# Mutating a minibinder against gamma-glutamyl-gamma-aminobutyrate hydrolase

The target was gamma-glutamyl-gamma-aminobutyrate hydrolase from the FCB group of bacteria.

Target sequence: MATSKRPAVRADPHPLPTAMNTQASTTPTIGITTSHEIGEAGDRLTLDTNYISAIELAGGVPLVIPVLTSLEAMHIAVSRIDALVIPGGPGITEGLIGDLPNDLPPVSDERNQSDRFALESSLEKGFPVLGICYGMQLINAVHGGTLYGDVERDCGVKPHHPRRSHAKSIQHNVSLEPDTHLSASIASADPVNSFHVQAVAELGDDLVLTLRSEDGLVEGFESTDGRTTGVQFHPERQPGTVWDHLFTDLVAKARR

Starting binder: MLKQLEKEFEELEKAIEKNPNPDPDFRYTLFVMMVRDLRQAIKREERKERYRERRRGGRGRRRR

Co-folded model of the target and the binder:
């Protein structure tokens, strides 16, 4: 029955108390969509493994949702997840003020339609949603918001990183807006690694600002009920910062 | 503005046509999403029009 295995722990033959609805029995499945790369030799679906690591470290089970053309197939796929992550991607055109710059390719129609339906199905079912970079901008557009096509051209704001390059991200400070679900959950904002040419112009319906850059750009928002979150930076590339909260909170809300 | 809204509606109609005789739960979900999509497309266009009006009436934002 009991053991004496305890330098720091009571390591007896009974492990830590286990209830019928322990985390292992209710571990949520976190759906995550992919990028779509069009090629003459064939298209590819790609996903940065940092997203997978962030979900697993937060205690969720990642489930990749491919780009689907069947809305019924997507409806079924969404019925098998508990939350949705929409990762980064190329330029979005919905709600665009002006034009995309020549050096920012648009998202494929296939990905846009697939992610949009996955998002809308998840919202209809009341699942928590986290949108990252492109995913943030898609959430804003689905809520009726608008987007600047080029922050330098349209806002007069110097981009926080080289335009659409593979250069390493540059960190900068953000301010945490008071009286939000986010500000109730974290004490302060760590610097962020935003990597975008486009920026939110006007937030869509039922979205409230949570994070703002020093030059006034939207870096984060949440829905009024706190179940949908969008961030312009890449928290999956900042493990061990306060931004781990975005994934642990998603997983916690996925348990309902 | 009307052209963009027509495009959004046509895409939704094509989605319905690809899923003939869907189960009732999916059909309800699809209908709700279509109504939401149309409303939000209208909102996006209204917001874009307001932005264009501010640029015609105000000059200082981009220069100051």
């Amino acid at each position: 029955m009991a053991t004496s295995k305890r330098p720091a722990v009571r390591a007896d033959p009974h492990p830590l108390p286990t209830a019928m609805n322990t985390q292992a029995s209710t571990t949520p499945t976190i759906g995550i969509t992919t990028s779509h790369e069009i090629g003459e030799a064939g298209d590819r679906l790609t996903l940065d493994t940092n997203y997978i690591s962030a979900i697993e470290l937060a205690g969720g089970v990642p489930l990749v949702i491919p780009v689907l053309t069947s809305l019924e197939a997507m409806h079924i796929a969404v019925s098998r997840i508990d939350a949705l992550v929409i990762p980064g991607g190329p330029g979005i055109t919905e709600g665009l003020i002006g034009d995309l710059p020549n050096d920012l390719p648009p998202v494929s129609d296939e990905r846009n339609q697939s992610d949009r339906f996955a998002l809308e199905s998840s919202l209809e079912k009341g699942f928590p949603v986290l949108g990252i970079c492109y995913g943030m901008q898609l959430i804003n557009a689905v809520h009726g918001g608008t987007l600047y096509g080029d922050v330098e051209r349209d806002c007069g704001v110097k981009p926080h990183h080289p335009r659409r390059s593979h250069a390493k991200s540059i960190q900068h400070n953000v301010s945490l807006e008071p009286d939000t679900h986010l500000s109730a959950s974290i004490a302060s904002a760590d610097p962020v690694n935003s990597f975008h040419v486009q920026a939110v112009a006007e937030l869509g319906d039922d979205l409230v600002l949570t994070l703002r850059s020093e030059d006034g750009l939207v870096e984060g928002f949440e829905s009024t009920d706190g179940r949908t979150t969008g961030v312009q930076f890449h928290p999956e590339r900042q493990p061990g910062t306060v931004w781990d909260h975005l994934f642990t909170d998603l997983v916690a809300k996925a348990r309902r | 503005m009307l052209k963009q809204l027509e495009k959004e509606f046509e895409e939704l109609e094509k989605a319905i046509e690809k899923n003939p005789n869907p189960d009732p739960d999916f059909r309800y979900t699809l209908f709700v999403m279509m109504v939401r999509d149309l409303r939000q497309a209208i909102k996006r266009e209204e917001r874009k029009e307001r932005y264009r009006e501010r640029r015609r009436g105000g000059r200082g934002r981009r220069r100051r």

Every structure and binding change below came from a computational model of the interface, and none was measured.

1. The D37R and R44Q mutant was a keeper, predicted to bind far better than the starting design. Both positions lay on the binder's second helix. Asp37 had formed a salt bridge with the target's Arg116 but sat near the like-charged Glu120, and Arg37 reversed that arrangement, lying against both and pairing with Glu120. Gln44 removed a positive charge near Arg116 and hydrogen-bonded to the target backbone at Gly145 as well as Ala141. Either mutation could have driven the gain, and both entered the working design.

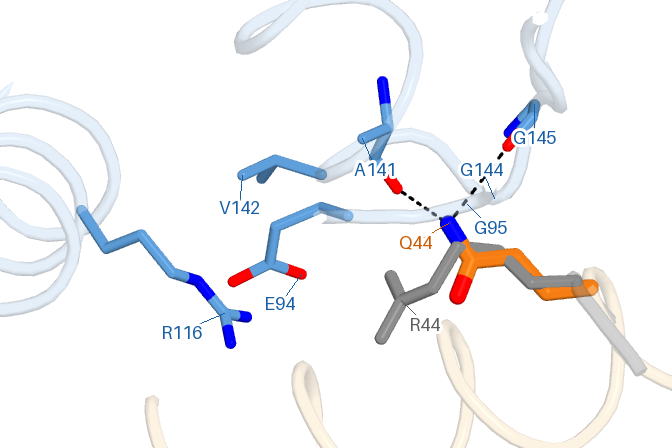
R44Q near the target's Arg116, Ala141, Gly144 and Gly145, with the old side chain in gray, the new one in orange and target residues in blue. Throughout, dashed lines are the polar contacts of just the one model drawn; the text counts only contacts that most of the models share.

2. The M33I and R36M mutant was expected to show stronger binding than the working design. Ile33 kept methionine's contacts with Phe117 and Glu120 on a target helix. Met36 rested against the target's Leu123, as arginine had, and added Glu120. An uncharged, greasy chain may have suited that surface better, though the mutations were not tested separately. Both were carried forward.

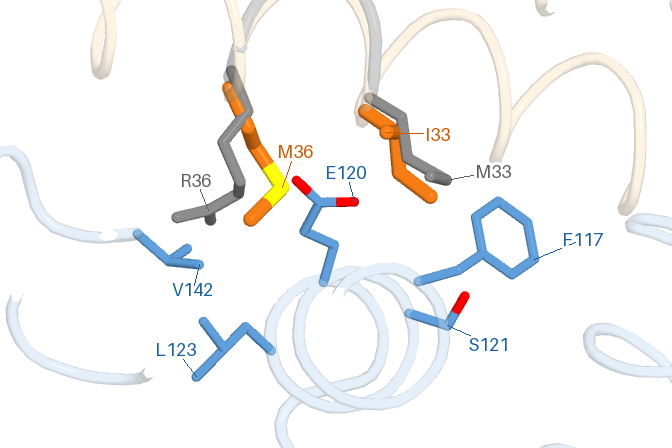
M33I and R36M beside the target's Phe117, Glu120 and Leu123.

3. Under Y28R and Y51W, the modelled interface became neither stronger nor weaker. Binder position 28 only grazed the target's Glu124, whether it held tyrosine or arginine. Trp51 leaned on Ile97 in a target loop just as Tyr51 had, so the larger ring found no new partner. The working design stayed as it was.

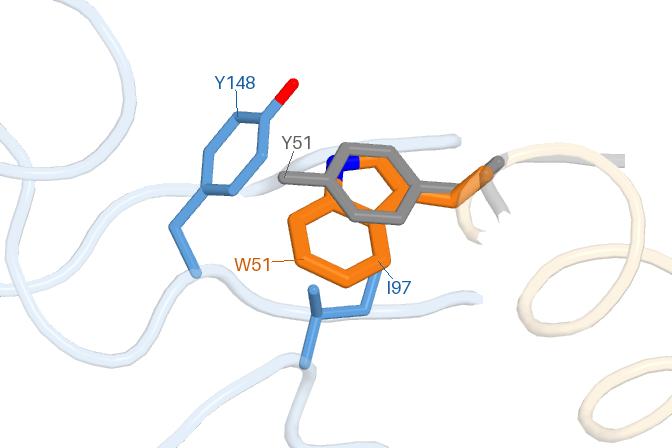
Y51W with the target's Ile97 and Tyr148.

4. The model estimated that V35L and Y51W left binding about the same. Neither valine nor leucine at binder position 35 made steady contact with the target, and Trp51 again sat against the target's Ile97. The two aromatic residues seemed interchangeable there, and neither mutation was kept.

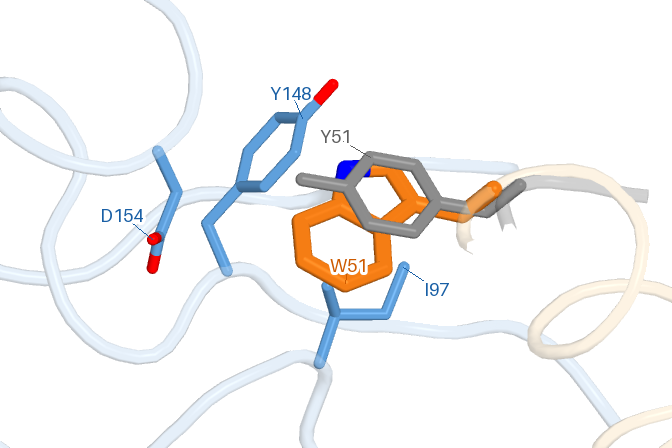
Y51W with the target's Ile97, Tyr148 and Asp154.

5. The thing to know about Q44L and R47K was that they weakened the predicted interaction. Leu44 touched the target's Gly95, but its hydrocarbon side chain could not replace glutamine's hydrogen bonds to the backbone. Lys47 kept arginine's salt bridge to the target's Glu202 and lost the one to Asp205. The binder's Lys48 also let go of the target's Gly95 and Leu96. Both mutations were dropped.

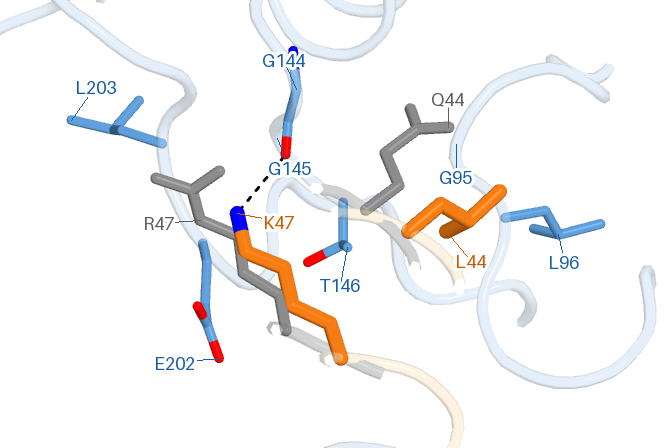
Q44L and R47K near the target's Gly95, Gly144, Gly145 and Glu202.

6. E8P and R47F weakened computed binding. On the binder's first helix, Pro8 gave up glutamate's salt bridge to the target's Arg116, and proline also tends to disrupt helices. Phe47 found contacts with the target's Ile97 and Ala201, but lost arginine's salt bridges to Glu202 and Asp205 and its hydrogen bond to Gly144. That acidic patch probably preferred a cation. Neither mutation was retained.

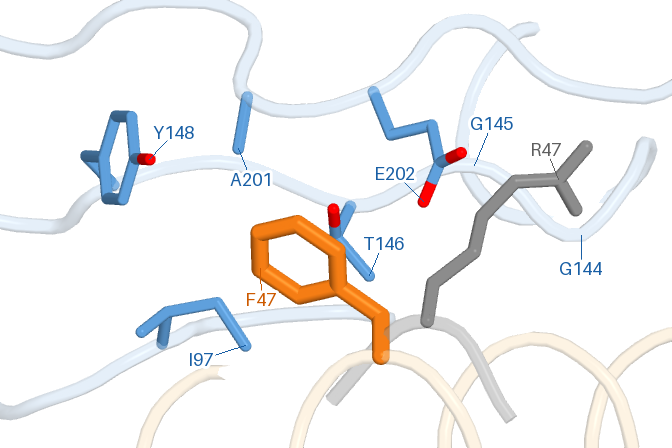
R47F among the target's Ile97, Thr146, Ala201 and Glu202.

7. The mutant carrying E8K, Q40R, K43I and R50M was dropped, as it was predicted to bind worse. Lys8 put a positive charge beside the target's Arg116. Arg40 touched the target's His143 but abandoned glutamine's hydrogen bonds to Glu94, Arg116 and the Ala141 backbone. Ile43 and Met50 lost salt bridges to the target's Asp205 and Glu202, respectively. With polar contacts lost at every site, no single mutation could be blamed.

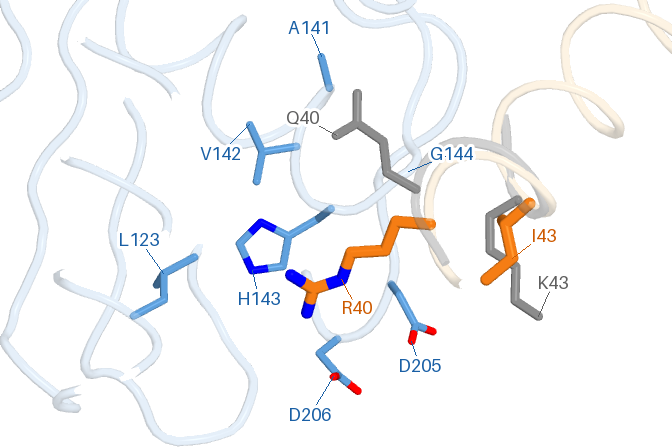
Q40R and K43I near the target's Ala141, His143, Gly144 and Asp205.

8. The N19A and Y51K mutant was expected to bind far more weakly than the working design. Position 19, in the binder's loop, only brushed the target's Glu72 before and after. Lys51 left the target's Ile97 for a salt bridge with Glu202, while the binder's Gln40 lost its hydrogen bonds to Glu94 and Arg116. An aromatic ring on Ile97 may have helped hold the helix in place. The mutant was set aside.

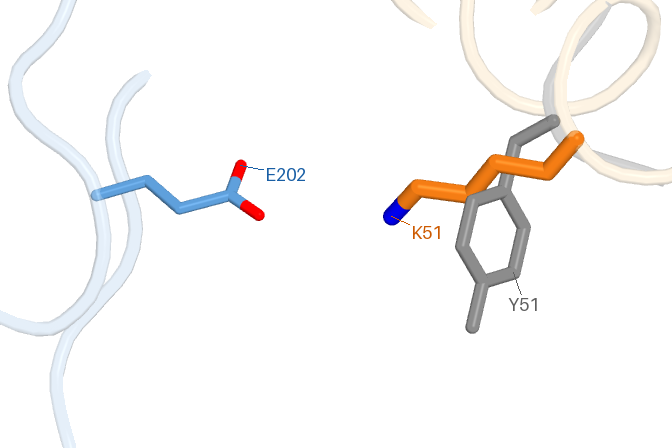
Y51K and the target's Glu202, with the old binder laid onto the new pose.

9. Under Q4G and Q44L, the predicted interface became weaker. The binder's Gln4 had only skimmed the target's Gln113, although glycine could have loosened the first helix. Leu44 again traded hydrogen bonds to the target's Ala141 and Gly145 for contact with Gly95, and the binder's Lys48 again lost its hold. The repeat suggested that this exposed backbone needed a polar partner. Neither mutation was kept.

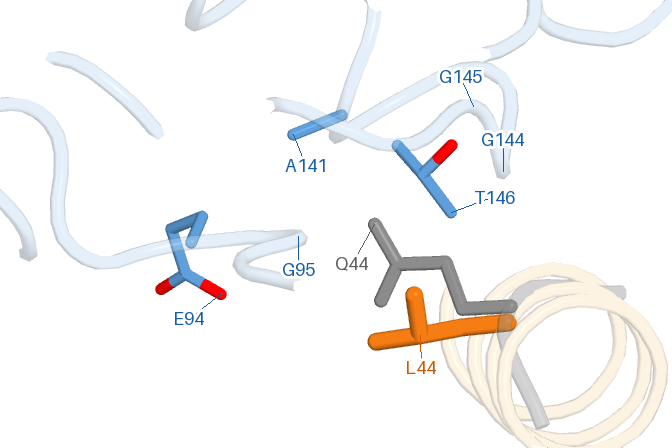
Q44L near the target's Gly95, Ala141, Gly144 and Gly145.

10. The model estimated that K3E, Y28R, L30V and Y51W together boosted binding. Binder position 3 stayed clear of the target, Arg28 hardly reached the target's Glu124, and Trp51 kept the contact with Ile97. Val30 lost leucine's contact with the target's Phe117, while the binder's Arg54 gained a salt bridge to Glu202. Y28R and Y51W had been neutral as a pair, which pointed toward K3E or L30V, but their own contacts did not explain the gain. All four joined the working design.

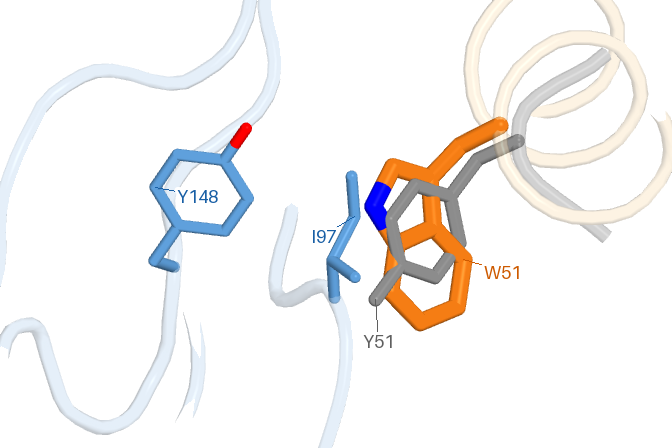
Y51W alongside the target's Ile97 and Tyr148.

11. V30L and L38I turned out to weaken the predicted interaction. Restoring leucine at binder position 30 restored contact with the target's Phe117, while position 38 had no steady target contact with either side chain. The contacts did not account for the loss, which may have arisen from packing within the binder. The working design kept Val30 and Leu38.

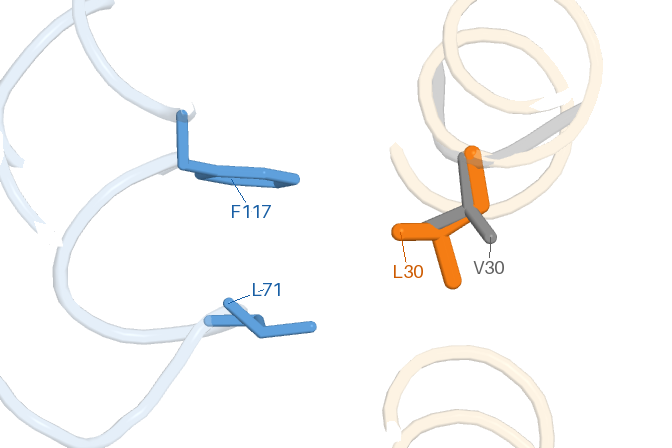
V30L with the target's Leu71 and Phe117.

12. L38I and Q40A weakened modelled binding. The binder's Ile38 again made no lasting contact. Ala40 was too short to do more than graze the target's Ala141, Val142 and Gly144, and it lost glutamine's hydrogen bonds to Glu94, Arg116 and the Ala141 backbone. That was the more visible cause, though L38I had also been part of the previous loss. Both were discarded.

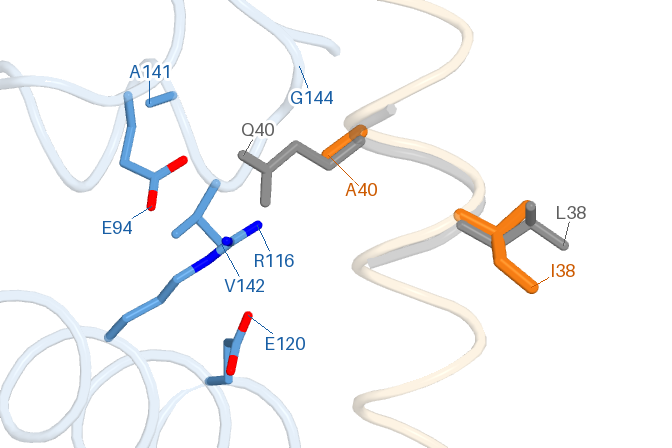
Q40A and L38I with the target's Glu94, Arg116, Ala141 and Val142.

13. The L12Y and R55Y mutant was one to drop, with predicted binding below the working design's. Leu12, on the binder's first helix, had nestled against the target's Phe117, whereas tyrosine met Leu71 instead. Binder position 55 had no steady partner either way. The binder's Arg37 also lost its salt bridge to Glu120, so the bulkier ring at position 12 may have disturbed the nearby fit.

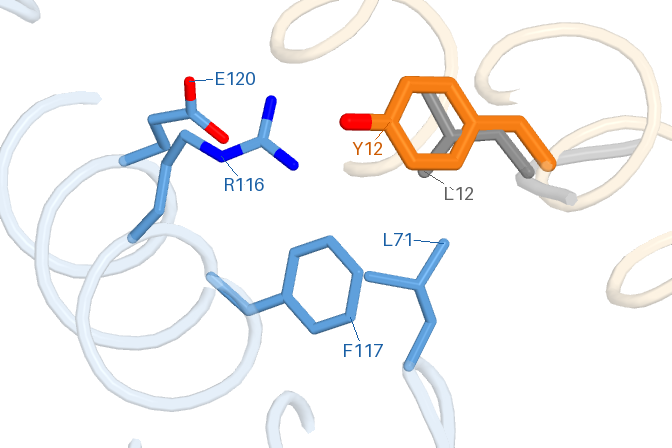
L12Y among the target's Leu71, Arg116, Phe117 and Glu120.

14. The mutant with E8I, L12Y, R28D and K43R was expected to show weaker binding than the working design. Ile8 lost the salt bridge to the target's Arg116, Tyr12 lost Phe117, and the binder's Ala15 came off Leu71. Asp28 made no steady contact. New salt bridges from the binder's Arg43 to Asp205 and from its Asp25 to Lys125 apparently could not make up for the first helix losing its grip. None of the four was kept.

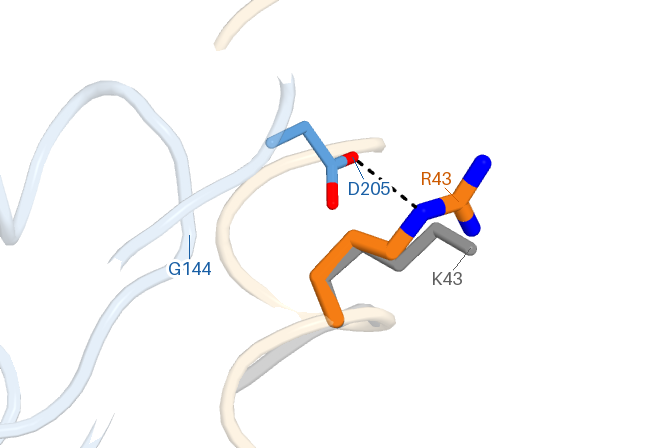
K43R beside the target's Gly144 and Asp205.

15. Under L12Y and Q40A, the computed interface became weaker. Tyr12 again swapped the target's Phe117 for Leu71, Ala40 again lost glutamine's hydrogen bonds, and the binder's Arg54 parted from Glu202. Every mutant containing either mutation had fared worse, although neither was tested alone. The working design was unchanged.

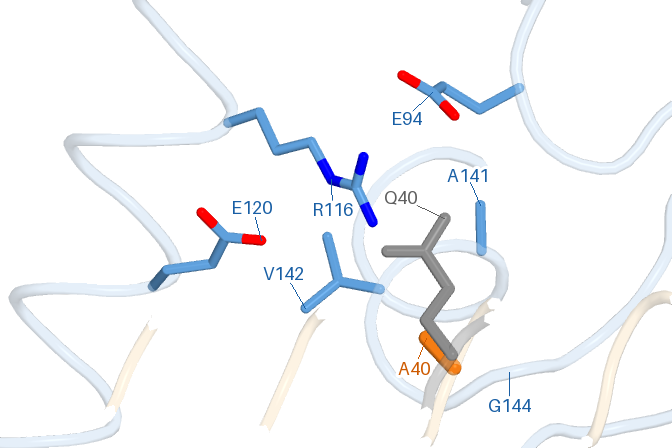
Q40A near the target's Glu94, Arg116, Ala141 and Val142.

16. The model estimated that R28H and R37A greatly diminished binding. His28 gained a hydrogen bond to the target's Glu124. Ala37, however, lost arginine's salt bridge to Glu120 and most of its contact with Arg116, and the binder's Glu8 ended up near the like-charged Glu120. Removing the long, positive side chain was the likelier cause. Both mutations were rejected.

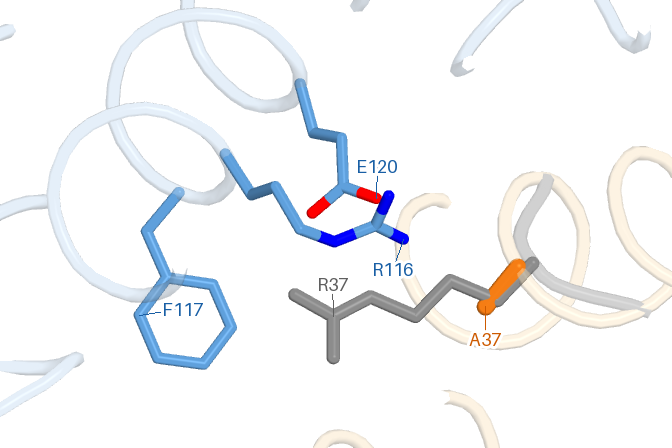
R37A with the target's Arg116, Phe117 and Glu120.

17. The main point about E8T, F26H, I33V and R37K was that they sharply weakened the predicted interaction. The model could not place this binder reliably, so its new contacts were unknown. In the working design, Glu8 and Arg37 had paired with the target's Arg116 and Glu120, Phe26 had covered Leu71, Glu72 and His75, and Ile33 had met Phe117. Shrinking all these side chains at once may have left too little to anchor the binder, and the mutant was dropped.

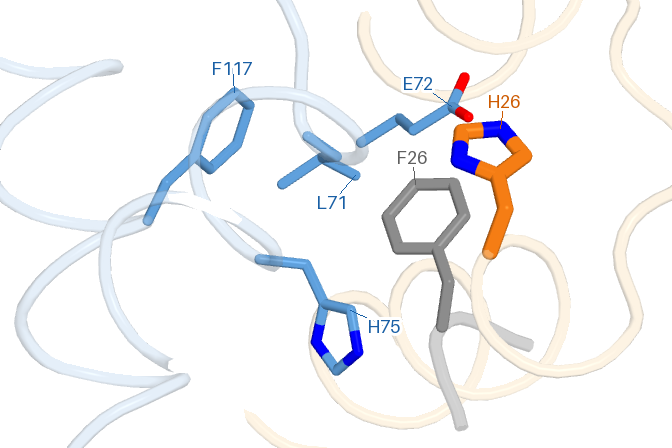
F26H with the target's Leu71, Glu72, His75 and Phe117.

18. A15G, R28D, R37K and K43I greatly weakened predicted binding. Gly15 lost alanine's contact with the target's Leu71, Asp28 had no steady partner, and Ile43 still lay against Gly144 and Asp205. Lys37 preserved the salt bridge to Glu120 but no longer rested on the target's Arg116, which also lost its pairing with the binder's Glu8. Charge alone may not have been enough at position 37, though glycine could also have destabilized the first helix. None was carried forward.

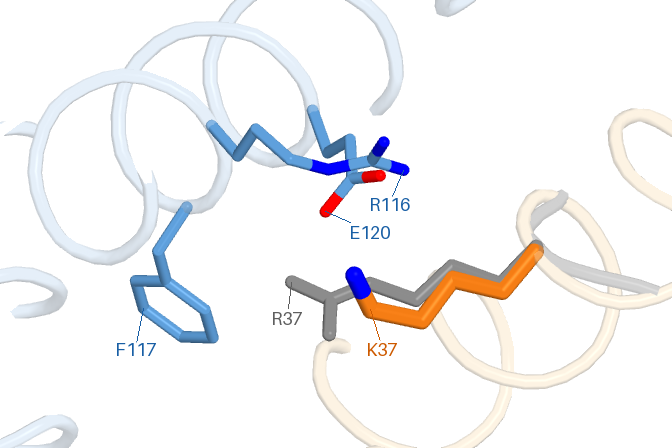
R37K beside the target's Arg116, Phe117 and Glu120.

The best design overall was mutant 10, predicted to bind far better than the start and modelled with a confident interface. It carried K3E, Y28R, L30V, M33I, R36M, D37R, R44Q and Y51W.

Final binder: MLEQLEKEFEELEKAIEKNPNPDPDFRRTVFVIMVMRLRQAIKQEERKERWRERRRGGRGRRRR

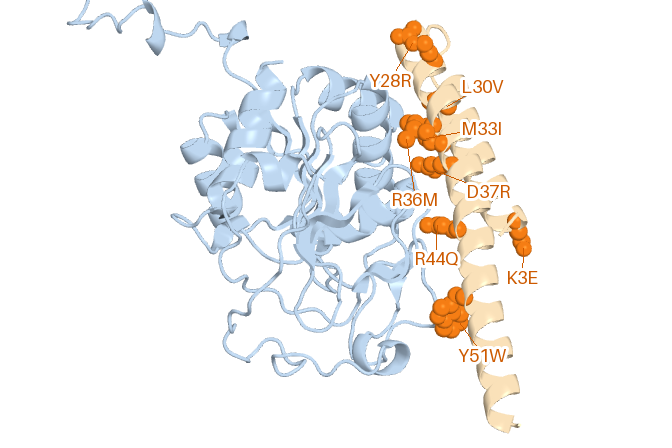
The final complex, with the target in pale blue, the binder in pale orange and side chains that differ from the start as orange spheres.

The predictions favored a binder whose second helix matched each stretch of the target in turn, though mutations always came in groups, so single-position preferences remained inferences. The clearest was arginine at binder position 37, lying across the target's Arg116 and Glu120, since every mutant that replaced it was predicted to bind far worse. Glutamines at 40 and 44 supplied hydrogen bonds to the target backbone around Ala141 and Gly145, with Gln40 also reaching Glu94 and Arg116. Positive side chains, especially Arg47 with support from Arg50 and Arg54, suited the acidic patch formed by the target's Glu202 and Asp205.

Around that polar core, the model favored nonpolar contacts: the binder's Leu12 and Ile33 on Phe117, Ala15 and Phe26 on Leu71, Met36 on Leu123, and tyrosine or tryptophan at 51 on Ile97. It also favored keeping the binder's Glu8 opposite Arg116. The predictions argued against alanine or arginine at 40, leucine at 44, tyrosine at 12, lysine at 51, lysine or phenylalanine at 47, and glycine or proline in the first helix. A new contact elsewhere seldom seemed to repay the loss of these anchors.